# Minibinder mutations against an Advenella DUF4384 protein

The target is a DUF4384 domain-containing protein from Advenella, possibly a single domain of it.

Target sequence: MKLRTTITTLSVLMAAAFPLSSFSQTAAPDAKQSSLASGLVSDGGVSAELTSVVKTGNRVTVKVRFMETDPEANKISVVYSRLDKSAYENDFYLLAGDKKYLLLKDSAGKPLAPEKLVLAGKGKLRGIWYGTFPAPPAGESLMLFLPNIEPLGPFSIADE

Starting binder sequence: QEEFNEDDFSEQDILNILANVNQSRDFREVLLWALEDYGITEEQAKKVWEKYKDKYGLDDFFEL

Predicted complex (target, then binder):
Amino acid sequence: MKLRTTITTLSVLMAAAFPLSSFSQTAAPDAKQSSLASGLVSDGGVSAELTSVVKTGNRVTVKVRFMETDPEANKISVVYSRLDKSAYENDFYLLAGDKKYLLLKDSAGKPLAPEKLVLAGKGKLRGIWYGTFPAPPAGESLMLFLPNIEPLGPFSIADE
Amino acid sequence: QEEFNEDDFSEQDILNILANVNQSRDFREVLLWALEDYGITEEQAKKVWEKYKDKYGLDDFFEL
């Protein structure tokens, strides 16, 4: 018997889908520096850069910065205006193989990430973002999915 | 020294950070790591905040 419990978010997937990681020798992450992965913001003129992946216990916190790529693109970009239930379940996750890891929530049930993200229309740095997820197994090749941003990866988590 | 220089980090860039921090639930911690990551002193950020807080409706990041 066992446990038909409602396990949390992983209800998302046990769907042991296909292994998608095969970028073994692609971009090696930069241990100290600025960008471990990058991707475009769908509104254009801005690039998202994964700059930090830090595991603490069974959690991993990632940080993303948004950098101007076209100085003539002078508009505010709304990446997401609300982190509602649908967005939480579908738009924010780490993908390790075929398993999705959703944002963790605090004791009030709120995801550990900003409730909205609006990028400025001026400046070299247009915005910042962070999110905390359950830590996938160390060494797995990961991709970070965020709304309206190309998937960021591959990268991996070093064990502590 | 690369894509963003500590010396070239503009007042606008600092303001953009503050605006994003303003939308975060743990804004004090987010502010501190952002300042450290981008080489911005708390005094620099406080000066930009003082100058623009009313215009942009920024919260009280620098309570004491």

All structures and effects on binding here are computed predictions, not measurements.

## Step 1: Glu3→Asp

Modelling places Glu3→Asp level with the starting design. The mutation shortens an acidic side chain in the binder's N-terminal loop. The pose shifts, but neither residue holds a steady contact with the target, and the starting design stays.

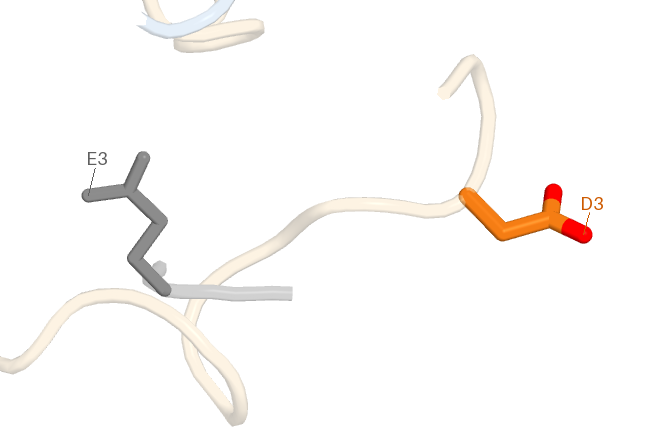
Glu3→Asp, with no target residue near enough to draw; close-ups show the old side chain in gray, the new in orange and target residues in blue. Each close-up shows one of several predicted models, with close polar atoms joined by dashes; some don't hold up in repeat predictions, and the text doesn't count them.

## Step 2: Trp33→Glu + Tyr38→Glu

The binder bearing Trp33→Glu + Tyr38→Glu is predicted to engage the target far less tightly than the starting design. In helix 2, Trp33 lies against target Lys63 and Tyr130, and Tyr38 against target Arg65, Leu125 and Ile128. The variant cannot be placed reliably. Trading broad rings for carboxylates probably removes useful packing, though neither mutation can be singled out.

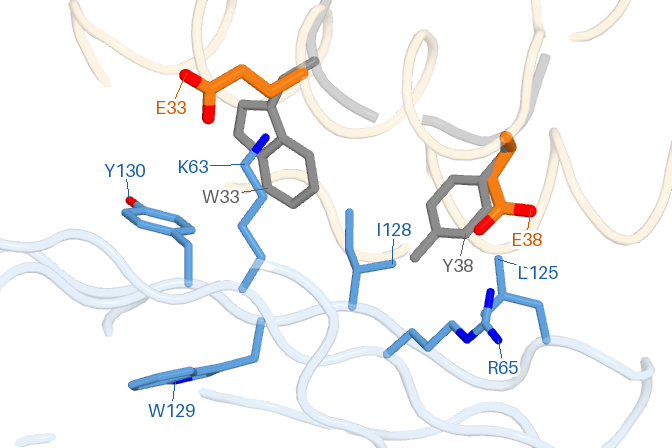
Trp33→Glu + Tyr38→Glu overlaid on the earlier pose, with target Lys63, Arg65, Leu125, Ile128 and Tyr130.

## Step 3: Glu3→Phe + Trp33→Asp

The Glu3→Phe + Trp33→Asp variant is expected to bind much worse than the starting design. A loop position with no stable contact turns hydrophobic, while the ring covering target Lys63 and Tyr130 becomes a small acid. No dependable pose emerges, and either change could be responsible.

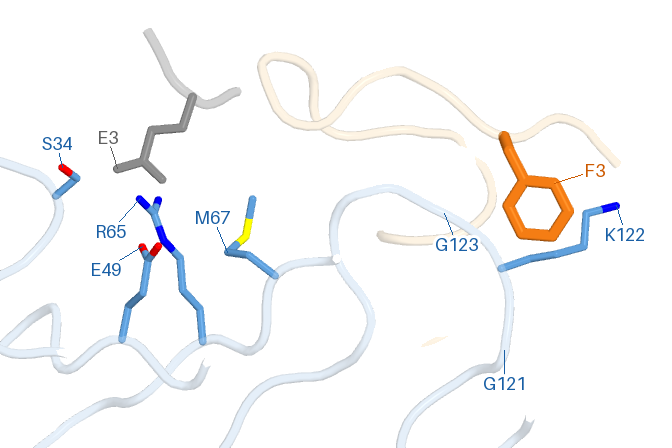
Glu3→Phe overlaid on the earlier pose, with target residues including Glu49, Arg65, Met67 and Lys122.

## Step 4: Glu6→Ala

Glu6→Ala leaves predicted binding about as it is. The pose moves, but this loop position makes no lasting contact before or after, so its charge seems dispensable. The starting design remains the best design so far.

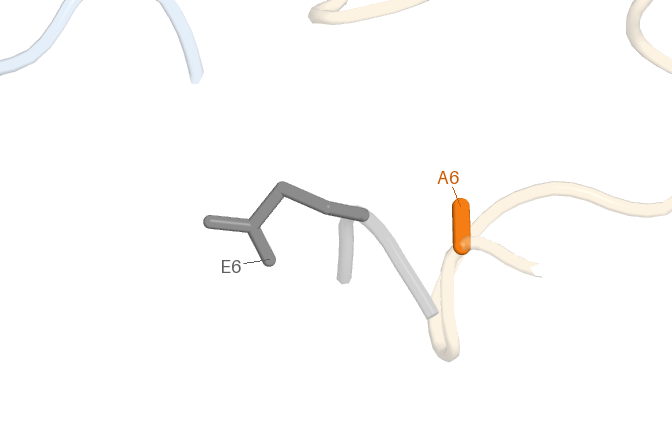
Glu6→Ala, with the old binder overlaid on the new pose and no target residue in range.

## Step 5: Ile17→Arg + Ala34→Leu

Modelling puts Ile17→Arg + Ala34→Leu far below the best design so far. Ile17 in helix 1 rests on target Leu125, and Ala34 in helix 2 just grazes target Ile128. The variant's placement is uncertain. Arginine may bring charge onto a hydrophobic patch, or leucine may crowd the space between the binder's helices.

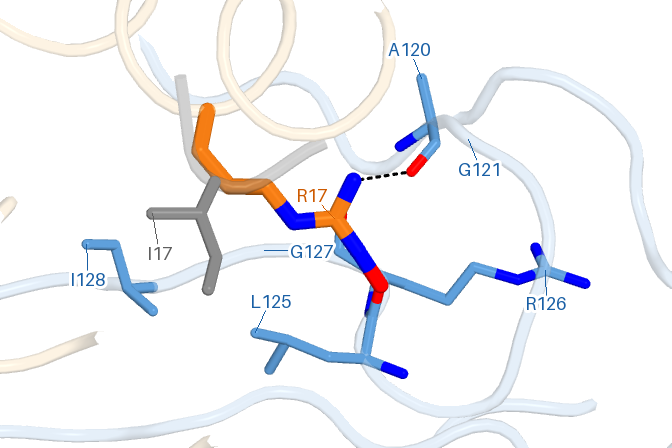
Ile17→Arg, with target Ala120, Leu125, Gly127 and Ile128.

## Step 6: Phe9→Tyr + Glu29→Pro

With Phe9→Tyr + Glu29→Pro, the binder is predicted to hold the target more tightly than the best design so far. In the loop, Tyr9 keeps phenylalanine's packing on target Leu125 and adds a hydrogen bond to target Arg65. Position 29 makes no steady contact either way, but lies early in helix 2, where proline is often tolerated.

The pose adjusts, bringing binder Asp13 against target Lys124 and binder Ile17 against target Ile128. The new hydroxyl is a plausible contributor, but its effect cannot be separated from the proline's. Both mutations are carried forward.

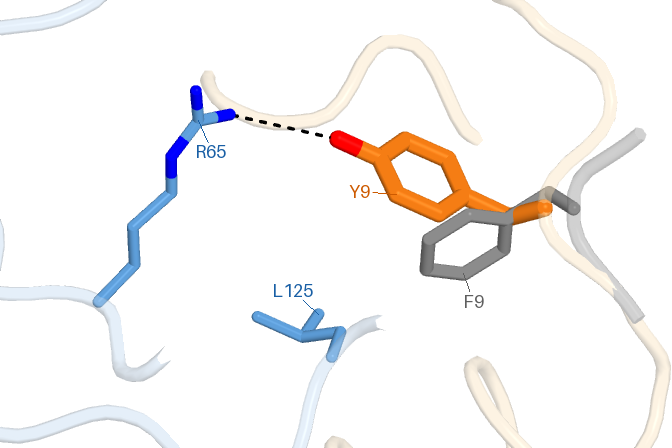
Phe9→Tyr, with target Arg65 and Leu125.

## Step 7: Asn20→Ser

The Asn20→Ser variant is expected to bind better than the best design so far. In helix 1, Asn20 sits against target Gly127 and Ile128 and hydrogen-bonds to the backbone of target Val118 and Ile128. Serine keeps all of this except the Val118 bond, and binder Gln23 now packs against that valine. A smaller polar side chain may let the helix settle closer to the target's strands. Ser20 is kept.

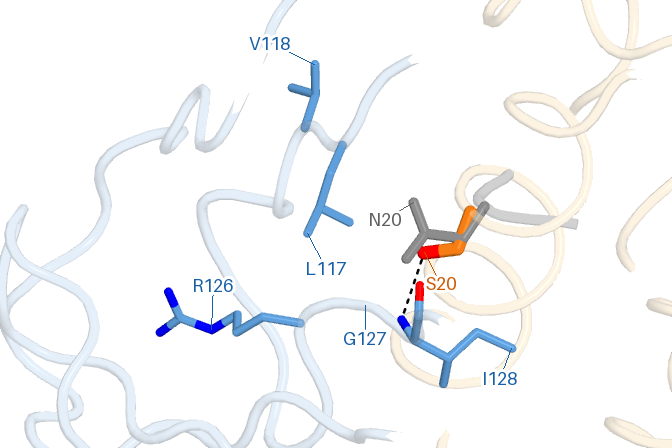
Asn20→Ser, with target Val118, Gly127 and Ile128.

## Step 8: Tyr9→Ser + Asp37→Pro

Tyr9→Ser + Asp37→Pro greatly weakens predicted binding. Ser9 gives up the ring's contact with target Leu125. Pro37 loses the salt bridge to target Lys63, only brushes target Asp30 and Gln33, and may distort helix 2.

In the shifted pose, binder Ser24 meets target Pro114 and binder Phe27 meets target Tyr130, but binder Gln23 loses its backbone hydrogen bond with target Glu115. Either mutation could drive the decline, and both are dropped.

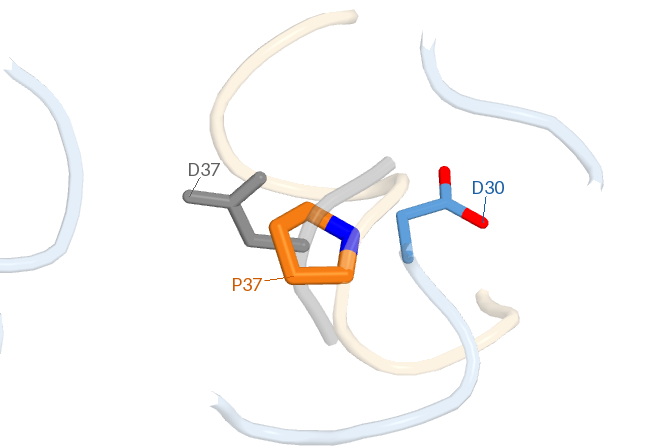
Asp37→Pro and target Asp30, with the old binder overlaid on the new pose.

## Step 9: Ser20→Ala + Tyr38→Arg

Modelling ranks Ser20→Ala + Tyr38→Arg far below the best design so far. Ala20 still touches target Ile128 but has no hydroxyl to bond with its backbone. Arg38 keeps contact with target Leu125, loses target Ile128 and puts positive charge beside target Arg65.

As the pose moves, binder Arg25 pairs with target Asp106, but the binder's Asp37 salt bridge and Gln23 backbone bond disappear. Repulsion and lost hydrogen bonding may both contribute.

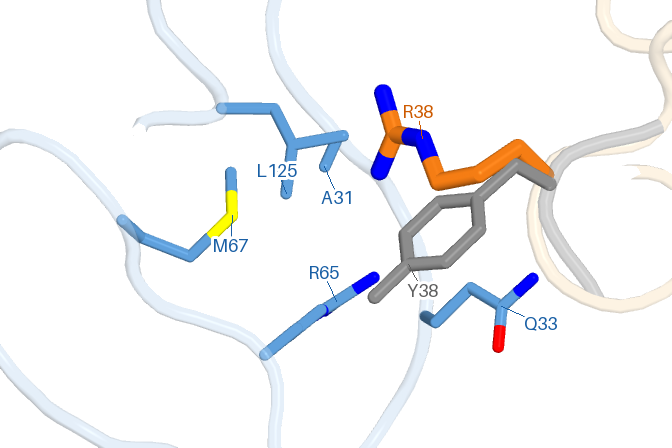
Tyr38→Arg near target Arg65, Met67 and Leu125, with the old binder overlaid on the new pose.

## Step 10: Trp33→Gln

The binder bearing Trp33→Gln is predicted to engage the target about as tightly as the best design so far. Glutamine loses tryptophan's contact with target Ile128, but still lies against target Lys63 and Tyr130 and hydrogen-bonds to the lysine.

Helix 2 resettles: its Ala34 and Asp37 gain contacts with target Tyr130, while its Val30 leaves that ring and its Tyr38 leaves target Arg65. Polar contacts seem to offset the lost packing. With no gain, Trp33 stays.

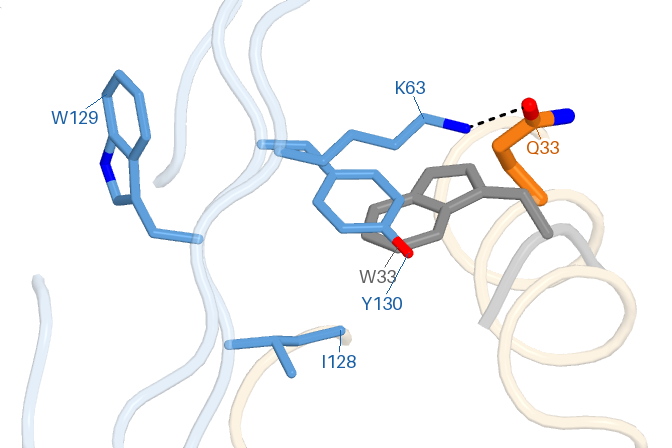
Trp33→Gln, with target Lys63, Ile128 and Tyr130.

## Step 11: Asp7→Val

The Asp7→Val variant is expected to bind worse than the best design so far. The pose shifts, yet neither side chain in this loop touches the target consistently, so the contacts do not explain the decline. Asp7 stays.

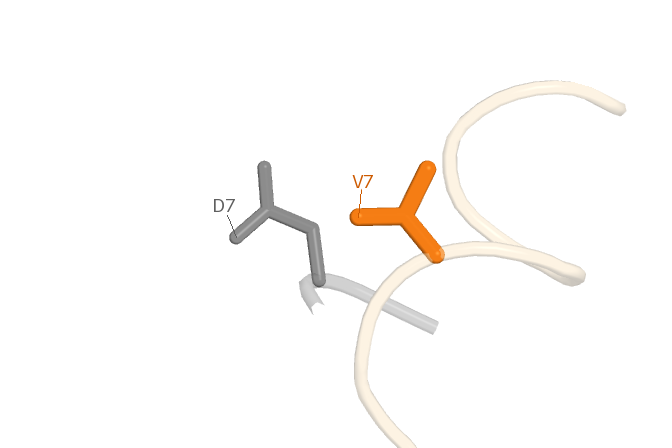
Asp7→Val, with the old binder overlaid on the new pose and no target residue in range.

## Step 12: Tyr38→Phe

Tyr38→Phe weakens predicted binding. Phenylalanine covers the same target residues, Arg65, Leu125 and Ile128, and binder Arg25 even gains a salt bridge with target Asp106. No lost contact accounts for the result, though tyrosine's hydroxyl may suit the polar surroundings of the target's arginine. Tyr38 stays.

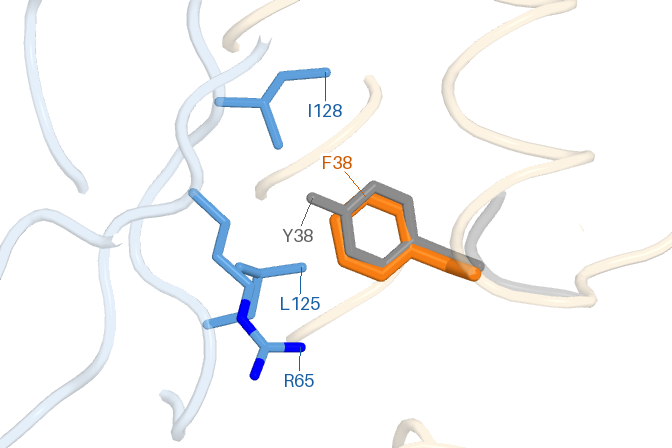
Tyr38→Phe, with target Arg65, Leu125 and Ile128.

## Step 13: Glu2→Arg

Modelling places Glu2→Arg above the best design so far. Glu2, in the N-terminal loop, has no stable contact, and arginine only skims the target loop at Asp30, Lys32 and Gln33.

The clearer changes lie elsewhere. Binder Gln23 gains a hydrogen bond to the backbone of target Leu117, while binder Asp37 packs against target Lys63 and hydrogen-bonds to target Tyr130. The benefit may therefore be indirect. Arg2 is carried forward.

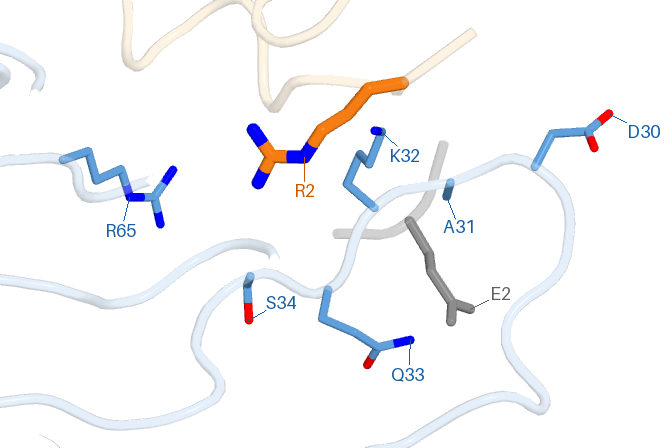
Glu2→Arg near target Asp30, Lys32 and Gln33, with the old binder overlaid on the new pose.

## Step 14: Ser24→Gln + Phe62→Met

With Ser24→Gln + Phe62→Met, the binder is predicted to hold the target less tightly than the best design so far. Ser24, in the loop after helix 1, hardly reaches target Pro114, whereas glutamine lies against target Ala113 and Pro114. Position 62 has no steady contact in either form.

Binder Ala34 gains contact with target Tyr130, but binder Gln23 loses its Leu117 bond and Val118 packing, and binder Arg25 leaves target Lys110. The longer Gln24 may displace its neighbours, although an effect of Met62 cannot be excluded. Neither is kept.

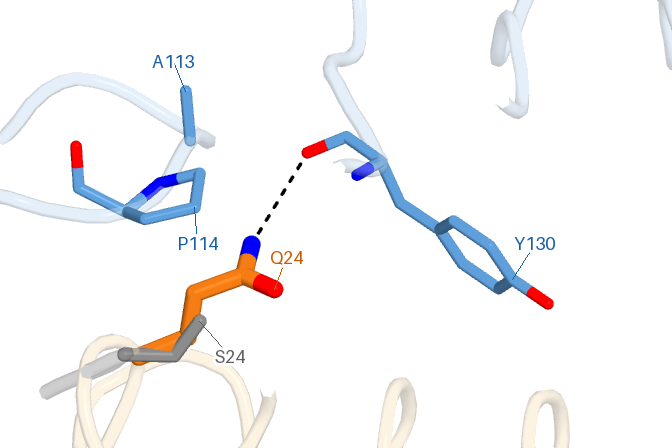
Ser24→Gln, with target Ala113, Pro114 and Tyr130.

## Step 15: Gln23→Glu

The Gln23→Glu variant is expected to bind much worse than the best design so far. At the end of helix 1, Gln23 packs against target Lys116 and Val118 and hydrogen-bonds to the backbone of target Glu115, Leu117 and Val118. Glutamate trades this network for a salt bridge with Lys116, and binder Asp37 also loses its bond to target Tyr130.

Glutamine's amide can both donate and accept hydrogen bonds, whereas a carboxylate only accepts, which probably makes it a poor partner for this stretch of backbone. Gln23 stays.

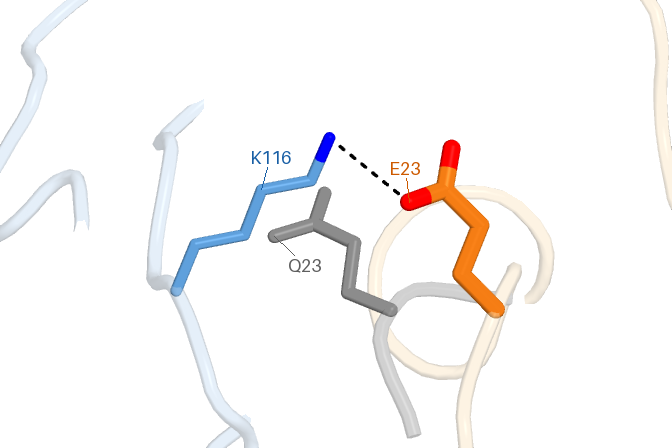
Gln23→Glu and target Lys116, with the old binder overlaid on the new pose.

## Step 16: Asp7→Arg

Asp7→Arg lowers predicted binding. This loop position again makes no lasting contact, but the pose shifts and binder Gln23 loses its bond to target Leu117. As with valine, any effect seems indirect, and Asp7 is retained.

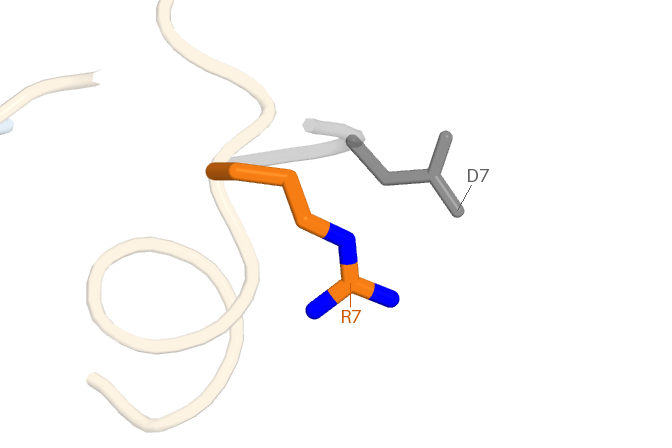
Asp7→Arg, with the old binder overlaid on the new pose and no target residue in range.

## Step 17: Asp7→Arg + Trp33→Asp

Modelling puts Asp7→Arg + Trp33→Asp level with the best design so far. Arg7 still has no steady contact. Asp33 replaces tryptophan's packing on target Thr61 and Lys63 with a salt bridge to the lysine and stays against target Tyr130. In the shifted pose, binder Asp37 no longer packs on Lys63. It is unclear why the cost of Arg7 disappears here, and neither mutation is kept.

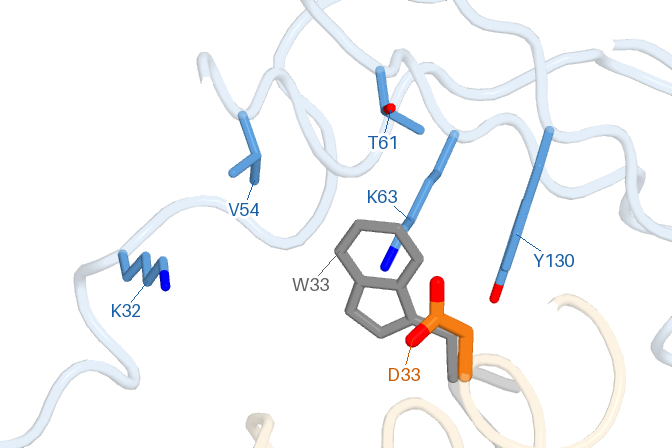
Trp33→Asp, with target Thr61, Lys63 and Tyr130.

## Step 18: Trp33→Asp

The binder bearing only Trp33→Asp is predicted to engage the target about as tightly as the best design so far. Aspartate again pairs with target Lys63 and touches target Tyr130, while the pose shifts and binder Gln23 loses its Leu117 bond. The salt bridge appears to compensate for the ring, so the decline in step 3 may reflect Phe3 or the earlier sequence background. Trp33 stays.

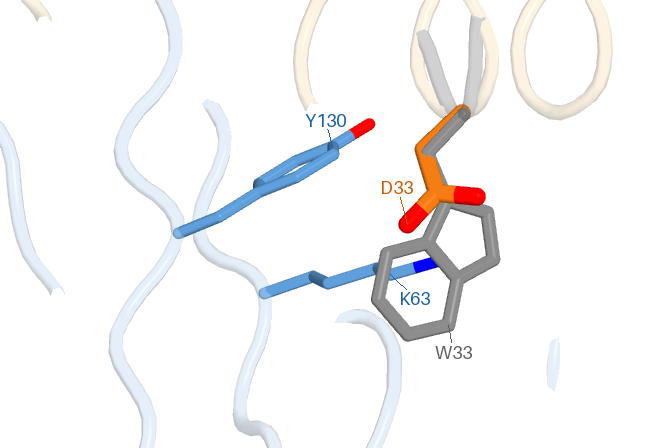
Trp33→Asp near target Lys63 and Tyr130, with the old binder overlaid on the new pose.

## The final design

The best design overall comes from step 13 and carries Glu2→Arg + Phe9→Tyr + Asn20→Ser + Glu29→Pro. Its interface is modelled with confidence, and its predicted binding is far better than the starting design's.

Final sequence: QREFNEDDYSEQDILNILASVNQSRDFRPVLLWALEDYGITEEQAKKVWEKYKDKYGLDDFFEL

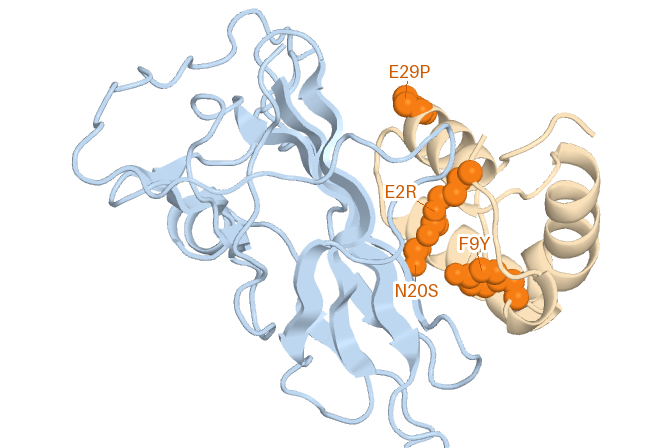
The final complex, with the target pale blue, the binder pale orange and the mutated side chains as orange spheres.

## What the predictions favor

The predictions favor hydrophobic cover for target Leu125 and Ile128, supplied by binder Tyr9, Ile17 and Tyr38. At position 38, tyrosine is preferred even over phenylalanine.

Along helix 1, they favor polar side chains that bond to the target's backbone. Asp13 and Asn16 reach the loop from target Lys122 to Leu125, the small Ser20 bonds to target Ile128, and the neutral amide of Gln23 meets target Leu117 and Val118.

Complementary charges flank this core: binder Arg25 pairs with target Asp106 and Glu115, and binder Asp37 with target Lys63. Position 33 is permissive in the later designs, accepting tryptophan, glutamine or aspartate against target Lys63 and Tyr130. Arginine is favored at position 2 despite little direct contact.

The clearest things to avoid are glutamate at 23, phenylalanine at 38, and valine or arginine alone at 7. Charge at 17 or 38, leucine at 34, proline at 37, serine at 9, alanine at 20 and glutamine at 24 are also suspect, though each was tried only alongside another mutation.